The target is a dockerin domain-containing protein from the bacterium Ruminococcus flavefaciens, and the sequence used here may be just one domain of it.

Target sequence: MDDQFLLGDVNGDKQINAVDVLSVLAYYALIFTDKDGDYNQQQKKPADVNNDGAINAVDVSNILAYYAYVSTTKENVAALEEYIKTK

Its binding site is mostly helical and largely hydrophobic. One stretch of the target runs from A18 to T33 and presents L22, L25 and F32. Another runs from A57 to T72 and presents V60, L64 and Y67, along with the polar S61 and S71. The target's K35 and K87 offer positive charge from nearby loops.

The starting binder is a 91-residue miniprotein that meets this surface with three helices and a loop.

Starting sequence: SPELDKVVKIVQKGKKKVAKKIKKGASPDDIIADAVNIVAEVAEEMIKADDEAKKAGKELVDLVVNDLEGIPGLSDKVKKAIEKAKKVAAS

This is the structural model for those sequences.
């Protein structure tokens, strides 16, 4: 079974970038408008980048920091899940 | 609440703007700075809302700032956005 599930790739385009950050932020913001919590499971799975079962500010920060890390790192770029575990 | 409704709109508008910039090949520095500024705008509106949203907004900014400040080589544009965000969290 191919585990092509890409953490942080909320919109499924195989990239982890600021669009994904803002998608997670939009979901997070809906919590404060008495949301129903029935959000798209395709977004929930890759959005929970630290695999704690919740989608919150930690995930927003991790994805944004990873995007910045990738953009400033020239060699030995870690995958998102490894970056989160070792940072 | 009108503050939290504004948060949703800020994020949706920001997402469209950032998506367009990425499609046009804007630099990561510009994109990261935009993302940080949008986070700060969201937190600012959350801080104006109830106590629970205020706490959450400050936490959001603190997490983003702490994670980004650990990354060497960030541009001046990104650093400036980080400083603005820190001011929002301190309010």
């Amino acid at each position: 079974m191919d585990d092509q599930f890409l953490l942080g790739d909320v919109n499924g385009d195989k990239q982890i970038n600021a669009v994904d950050v803002l998608s997670v932020l939009a979901y997070y913001a809906l919590i404060f408008t008495d949301k129903d919590g029935d959000y798209n499971q395709q977004q929930k799975k890759p959005a929970d980048v630290n695999n704690d079962g919740a989608i919150n500010a930690v995930d927003v920060s991790n994805i944004l920091a990873y995007y910045a890390y990738v953009s400033t790192t020239k060699e030995n770029v870690a995958a998102l899940e490894e970056y989160i575990k070792t940072k | 609440s009108p503050e939290l409704d504004k948060v949703v709109k800020i994020v949706q508008k920001g997402k469209k703007k950032v998506a367009k910039k990425i499609k046009k090949g804007a630099s990561p520095d510009d994109i990261i700075a935009d993302a940080v500024n949008i986070v700060a705008e969201v937190a600012e509106e959350m801080i104006k809302a109830d106590d629970e949203a205020k706490k959450a907004g400050k936490e959001l900014v603190d997490l983003v700032v702490n994670d980004l400040e650990g990354i060497p080589g960030l541009s001046d544009k990104v650093k400036k956005a980080i400083e603005k965000a820190k001011k929002v969290a301190a309010s």

All structures and outcomes here come from computed predictions, with no affinity ever measured. Each round mutates the incumbent, the best design so far, and is compared with it.

## Round 1: helices 1 and 3

How does the starting binder respond to A19->I/L60->W/D67->M?

It ranks worse, and the model cannot place it reliably on the target. In the incumbent, A19 grazes the target's V19, L60 rests against the target's A57 and V60, and D67 forms a hydrogen bond with the target's S61 and a salt bridge with its K87. Methionine cannot supply that charge, and tryptophan may be too large for the leucine's place. Any of the three mutations could contribute.

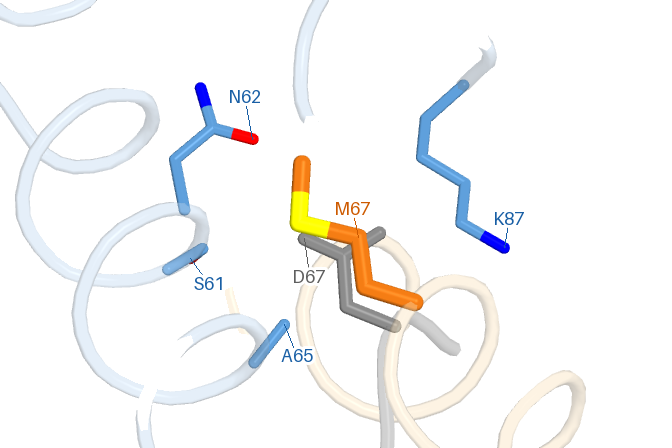
D67->M is shown near the target's S61, N62, A65 and K87, with the old side chain gray, the new one orange and target residues blue. Dashes in these pictures mark polar contacts in a single prediction; the text goes by what most predictions agree on, which may be fewer bonds.

## Round 2: helix 2

What is the effect of P28->N/V36->T?

The predicted effect is positive, and this design becomes the incumbent. Proline only touches the target's S71, whereas N28 lies against both Y67 and S71 and hydrogen bonds to each. An amide suits these two hydroxyl-bearing residues. Position 36 skims the target's L64 before and after, so N28 is the likelier source of the gain, though it is not tested alone. Elsewhere, the binder's A53 gains contact with the target's F32, while K15 loses a hydrogen bond and I22 and A35 loosen their contacts.

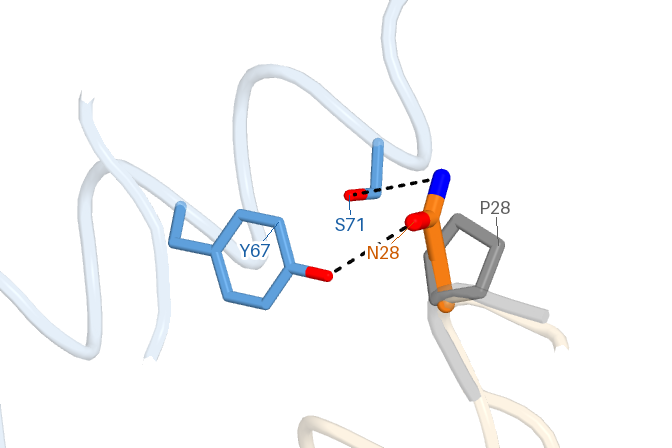
P28->N is shown with the target's Y67 and S71.

## Round 3: helix 3

Where does E52->F/L63->Q/D67->H rank?

It ranks far worse, with no trustworthy model of the complex. The incumbent's E52 touches the target's F32, and its L63 covers the target's A57 and V58. Glutamine puts a polar group on that nonpolar patch, while histidine removes the negative charge facing the target's K87. Both are plausible costs, but neither can be separated from the new ring at 52.

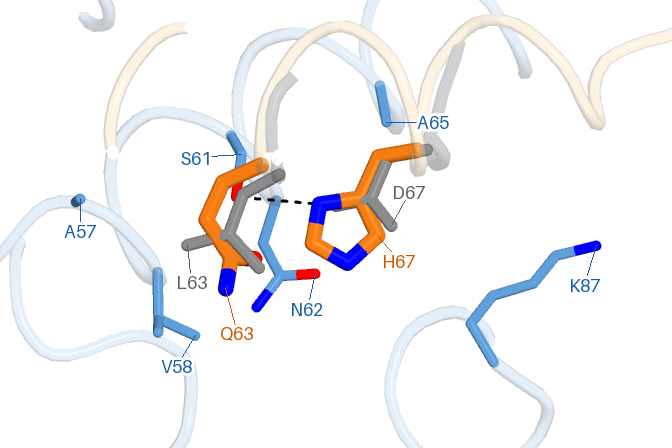
D67->H and L63->Q appear with the target's A57, V58, S61, N62, A65 and K87.

## Round 4: neighbors in helix 3

What happens with L63->D/V64->F?

The design is less likely to bind, by the model, and its position on the target is uncertain. In the incumbent, both residues make backbone hydrogen bonds with the target's S61, so the helices lie close together here. Phenylalanine may crowd that approach, and aspartate would bring a charge to the target's nonpolar A57 and V58.

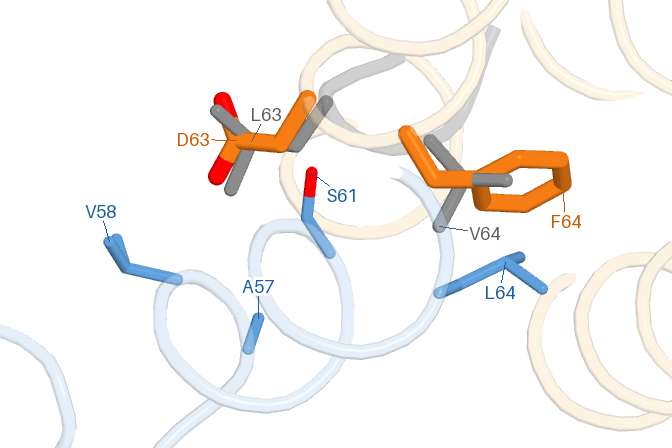
L63->D and V64->F are drawn with the target's A57, V58, S61 and L64.

## Round 5: helices 1 and 3

How does L4->V/A56->I compare with the incumbent?

It ranks worse. The shorter V4 still reaches the target's F32 and T33, and I56 adds the target's Y28 to the F32 contact that alanine makes. However, the binder's D5 loses a salt bridge with the target's K35. The mutations may shift how this end of the binder sits, and the extra contact does not make up the difference.

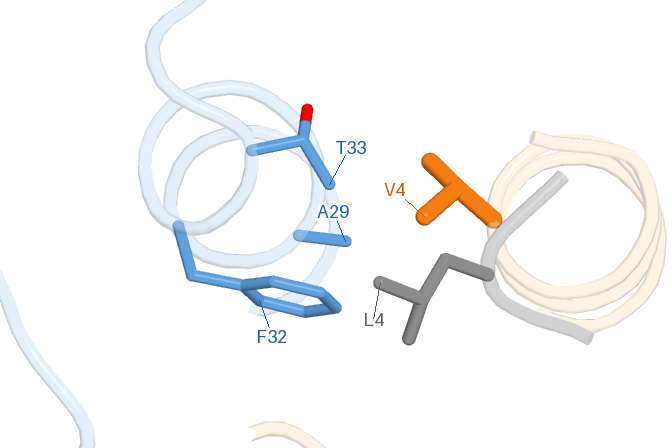
L4->V is shown beside the target's A29, F32 and T33.

## Round 6: helix 1

What does the model make of V11->E/I22->L?

The predicted effect is negative, and no dependable binding arrangement emerges. The incumbent's V11 sits against the target's L25 and A26, while its I22 only brushes the target's N17 and V19. Glutamate is the stronger suspect, since burying a charge against nonpolar side chains is costly and the exchange at 22 is mild.

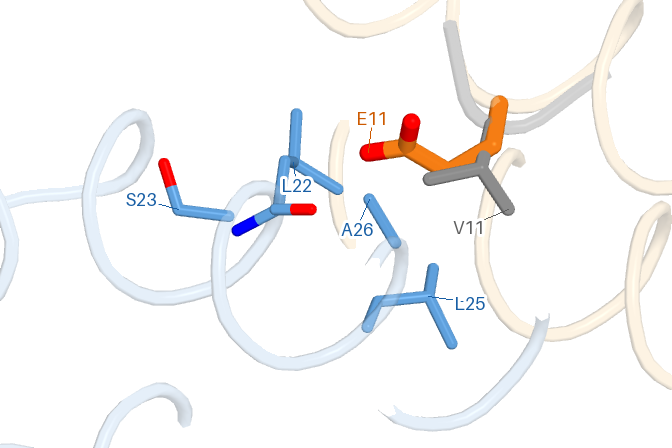
V11->E is drawn with the target's L22, S23, L25 and A26.

## Round 7: helices 1 and 2

How does the binder fare with E3->S/K9->D/E41->D?

It ranks about the same, and the incumbent stays. None of these positions keeps a consistent contact with the target, before or after. That probably explains why the set is tolerated even though it includes a charge reversal.

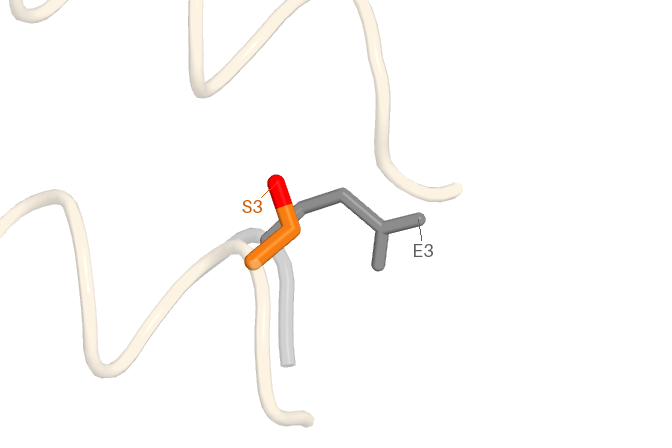
E3->S is shown with no target residue near enough to draw.

## Round 8: helix 2

What follows from I31->A/M46->F?

The design ranks far better and takes over as incumbent. A31 keeps isoleucine's contact with the target's Y67, and F46 keeps methionine's contact with the target's F32. A rigid aromatic ring may fit F32 better than a flexible methionine, and alanine may let the helix settle closer to Y67. The partners are unchanged, so these are inferences, and neither mutation can claim the gain alone. In helix 1, K15 picks up the target's V19, while V18 lets go of the target's A18.

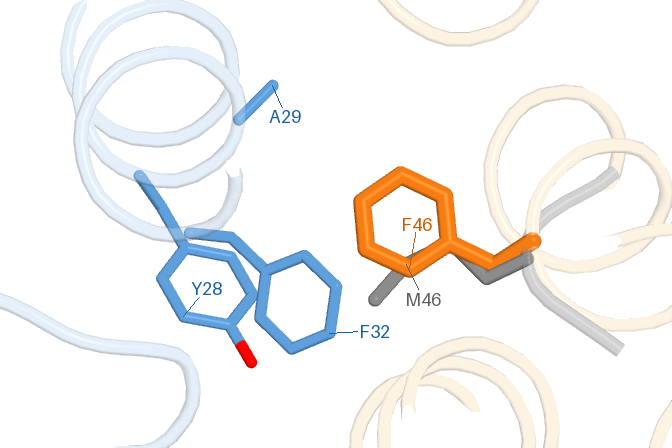
M46->F appears with the target's Y28, A29 and F32.

## Round 9: helices 1 and 2

Which way does Q12->A/T36->L move the prediction?

The predicted effect is negative. Alanine gives up glutamine's faint contact with the target's A26, and L36 touches the target's L64 as lightly as threonine does. The binder's N28 even firms up its hydrogen bond to the target's S71. These small changes do not explain the decline.

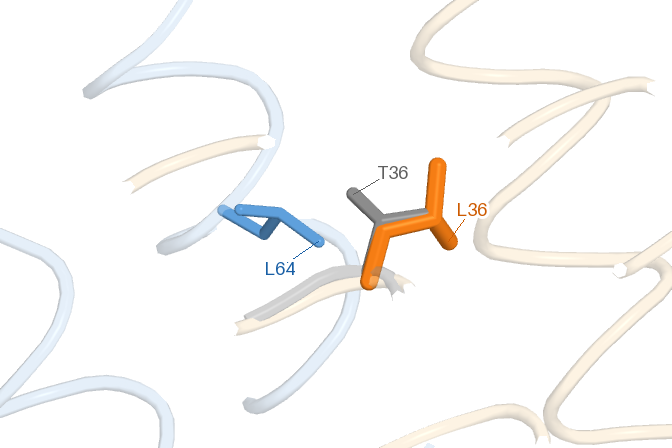
T36->L is shown next to the target's L64.

## Round 10: helices 2 and 3

What is the outcome of V39->I/I47->V/E52->K?

This design is more likely to bind, by the model, and becomes the incumbent. V39 hardly reaches the target's L25 and V60, whereas I39, one carbon larger, makes firm contact with V60. K52 likewise turns a marginal contact with the target's F32 into a steady one, as suits a long side chain that can lie along a ring. Position 47 stays clear of the target. Either closer fit, or both, could account for the gain.

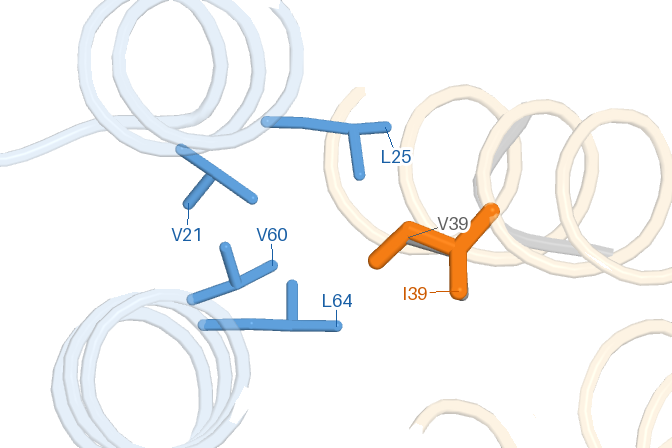
V39->I is drawn with the target's V21, L25, V60 and L64.

## Round 11: helix 2 and the loop

How does A35->L/I71->V turn out?

It ranks far worse. A35 only skims the target, while L35 meets the target's A18, V21, L22, L64 and Y67. Yet the binder's I39 loses the target's V60, suggesting that leucine wedges the surfaces apart. In the loop, V71 keeps the target's A68 and Y69 but no longer reaches A65. Crowding at one position and a gap at the other may both matter.

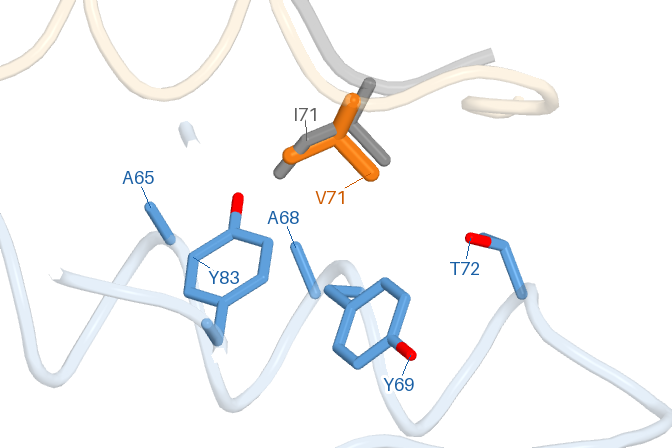
I71->V is shown with the target's A65, A68, Y69, T72 and Y83.

## Round 12: helices 2 and 3

What does A35->S/D67->E do?

The design is less likely to bind, by the model. S35 makes the same faint contacts as alanine but puts a hydroxyl in nonpolar surroundings. E67 keeps the salt bridge with the target's K87 and touches its S61 and A65, but the hydrogen bond to S61 disappears. So do the backbone hydrogen bonds from the binder's L63 and V64, and the contact between I39 and the target's V60. Charge alone seems insufficient at 67, where glutamate's extra length may displace the helix.

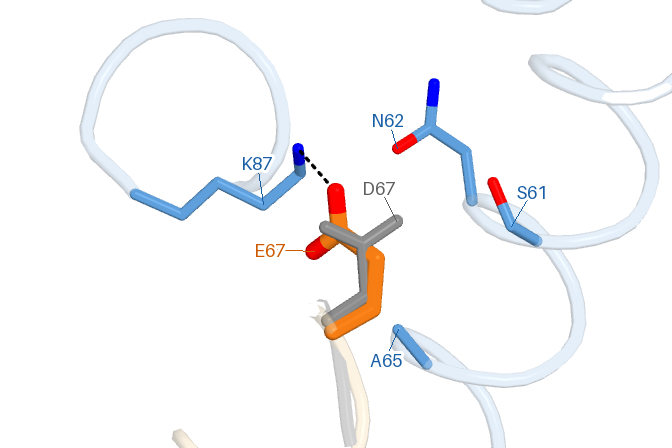
D67->E appears with the target's S61, N62, A65 and K87.

## Round 13: helices 2 and 3

Where does I32->L/D67->G leave the design?

It ranks worse. L32 retains the target's Y67 and A68 and adds L64, while the binder's A35 and V64 gain nonpolar contacts. Glycine, however, gives up both the hydrogen bond to the target's S61 and the salt bridge with its K87, and it tends to destabilize helices. The binder's V64 also loses its backbone bond to S61, and I39 slips off the target's V60. The polar losses probably outweigh the added packing.

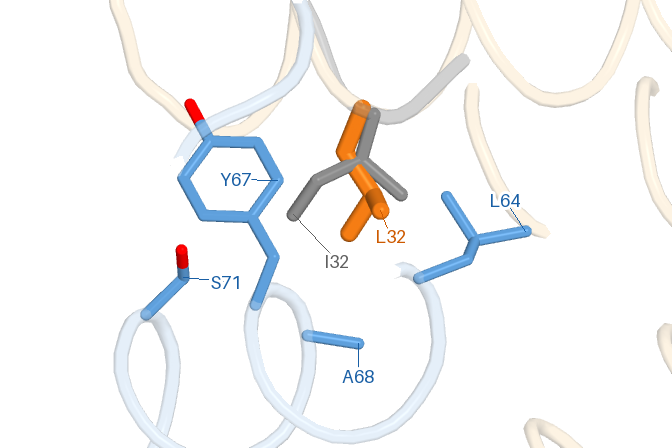
I32->L is drawn with the target's L64, Y67, A68 and S71.

## Round 14: helix 2

How is N28->Y/T36->S/I38->V judged?

Its predicted effect is negative. Y28 touches the target's S71 and T72 but leaves Y67 and makes neither of asparagine's hydrogen bonds. S36 remains marginal, and V38 still meets the target's L22. The binder's V18 and I22 gain contacts, while I39 loses the target's V60. The result fits the idea that N28's hydrogen bonds matter, without isolating them.

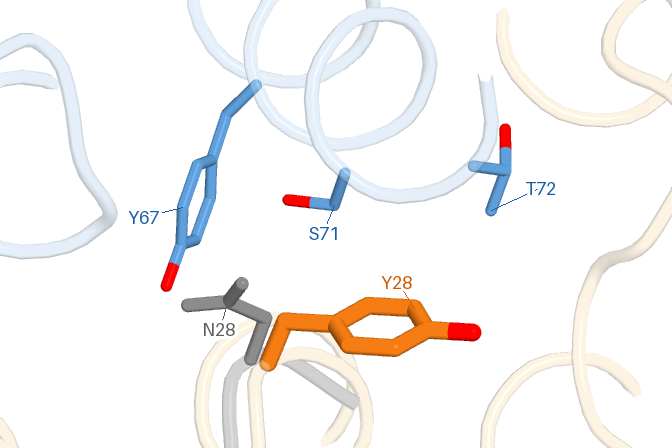
N28->Y is shown with the target's Y67, S71 and T72.

## Round 15: all three helices

What comes of A19->L/A31->S/V64->L?

The model finds this design less likely to bind. L19 makes fuller contact with the target's V19, and S31 stays against the target's Y67. The binder's new L64 keeps the backbone hydrogen bond to the target's S61, but its packing moves from S61 to the target's L64, which the binder's A35 now also meets. The contacts offer no clear cause, although serine's lower helix propensity could play a part.

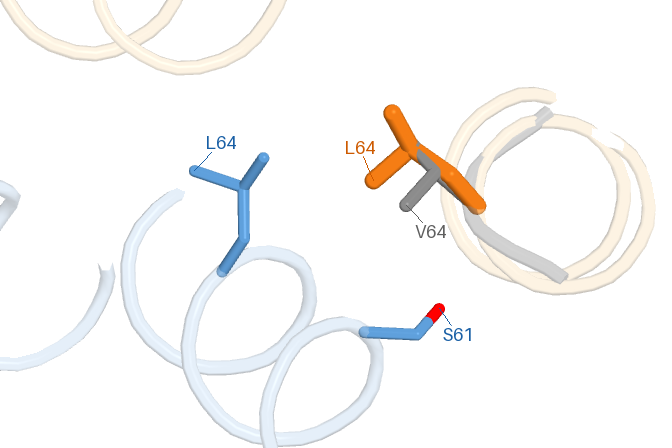
The binder's V64->L appears with the target's S61 and L64.

## Round 16: helices 1 and 3

How does the incumbent take A19->F/K52->Y?

The variant ranks worse. F19 rests on the target's V19 more fully than alanine does, and Y52 meets the target's F32 as lysine does. No contact is lost to explain the result. Still, isoleucine, leucine and phenylalanine at 19 have now all appeared in designs that rank worse, so extra bulk there shows no benefit.

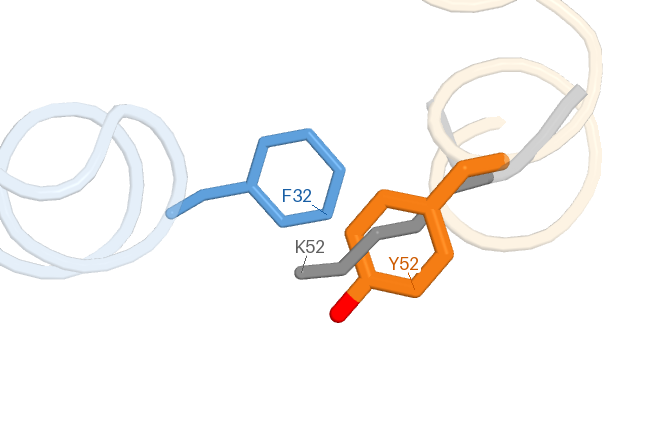
K52->Y is drawn beside the target's F32.

## Round 17: helix 3

What is predicted for K52->Y/A56->W?

The effect is strongly negative. Y52 again touches the target's F32, and W56 reaches both Y28 and F32, but the binder's I39 loses the target's V60. Round 16 shares Y52 and suffers less, which points toward the tryptophan. Since isoleucine at 56 also appears in a design that ranks worse, the space there probably suits a small residue.

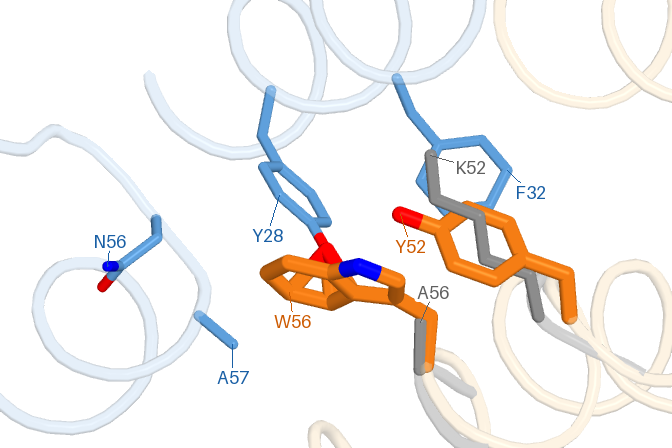
A56->W and K52->Y are shown with the target's Y28, F32, N56 and A57.

## Round 18: helix 1 and the loop

How does L4->R/I71->L rank?

It ranks far worse. R4 touches the target's T33 but gives up F32, removing a hydrophobic partner from that ring. L71 keeps the target's A65, A68 and Y69 and adds Y83. Further away, the binder's V11 loses the target's L22 and I39 loses the target's V60, suggesting a broader shift that either mutation could cause.

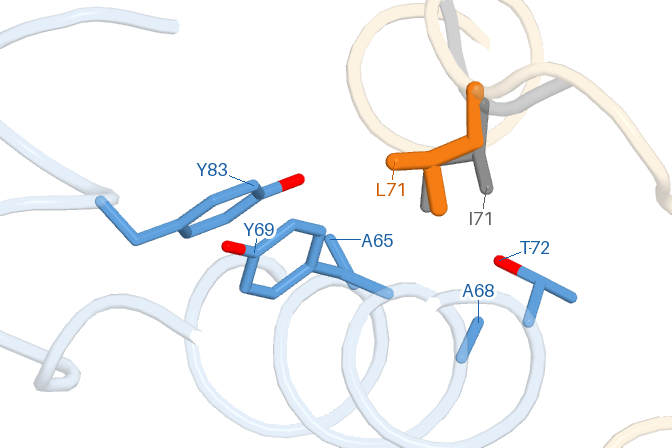
I71->L appears with the target's A65, A68, Y69, T72 and Y83.

## The resulting design

The overall best is the design from round 10, which carries P28->N/I31->A/V36->T/V39->I/M46->F/I47->V/E52->K. It ranks far better than the start, and its interface is predicted with confidence.

Final sequence: SPELDKVVKIVQKGKKKVAKKIKKGASNDDAIADATNIIAEVAEEFVKADDKAKKAGKELVDLVVNDLEGIPGLSDKVKKAIEKAKKVAAS

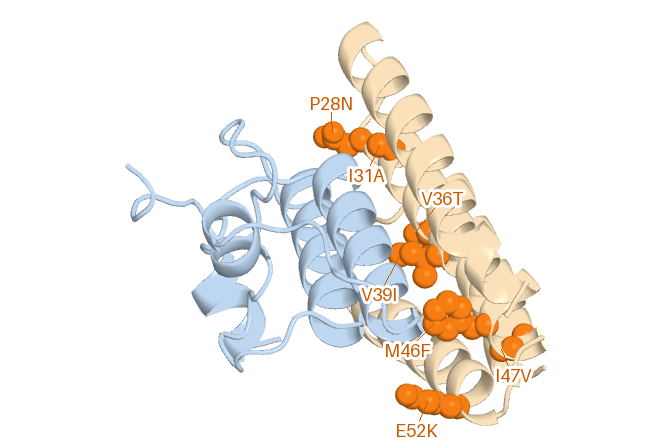
The whole final complex is shown with the target pale blue, the binder pale orange and side chains that differ from the start as orange spheres.

## What this target wants

The predictions favor a closely fitted hydrophobic surface with a few well-placed polar groups. The target's F32 is surrounded by the binder's L4, F46, K52, A53 and A56. Its L22 and L25 take the binder's aliphatic V11, V18, I38 and V42, and its A57 to V60 patch takes I39, L60 and L63. Toward the target's A65 to Y69, the favored binder residues are A31, I32, L68 and I71.

For polar contacts, the predictions favor asparagine at binder position 28, facing the target's Y67 and S71, and aspartate at 67, joining the target's S61 and K87. Backbone hydrogen bonds from the binder's 63 and 64 to S61, and a salt bridge from its D5 to the target's K35, support the fit.

Because mutations come in groups, the warnings about single positions remain inferences. The predictions disfavor charged or polar replacements at binder positions 4, 11 and 63, extra bulk at 19, 35, 56, 60 and 64, aromatic rings at 52, and every replacement tried for D67 or I71. Above all, they give little reward for an added contact that disturbs the fit elsewhere.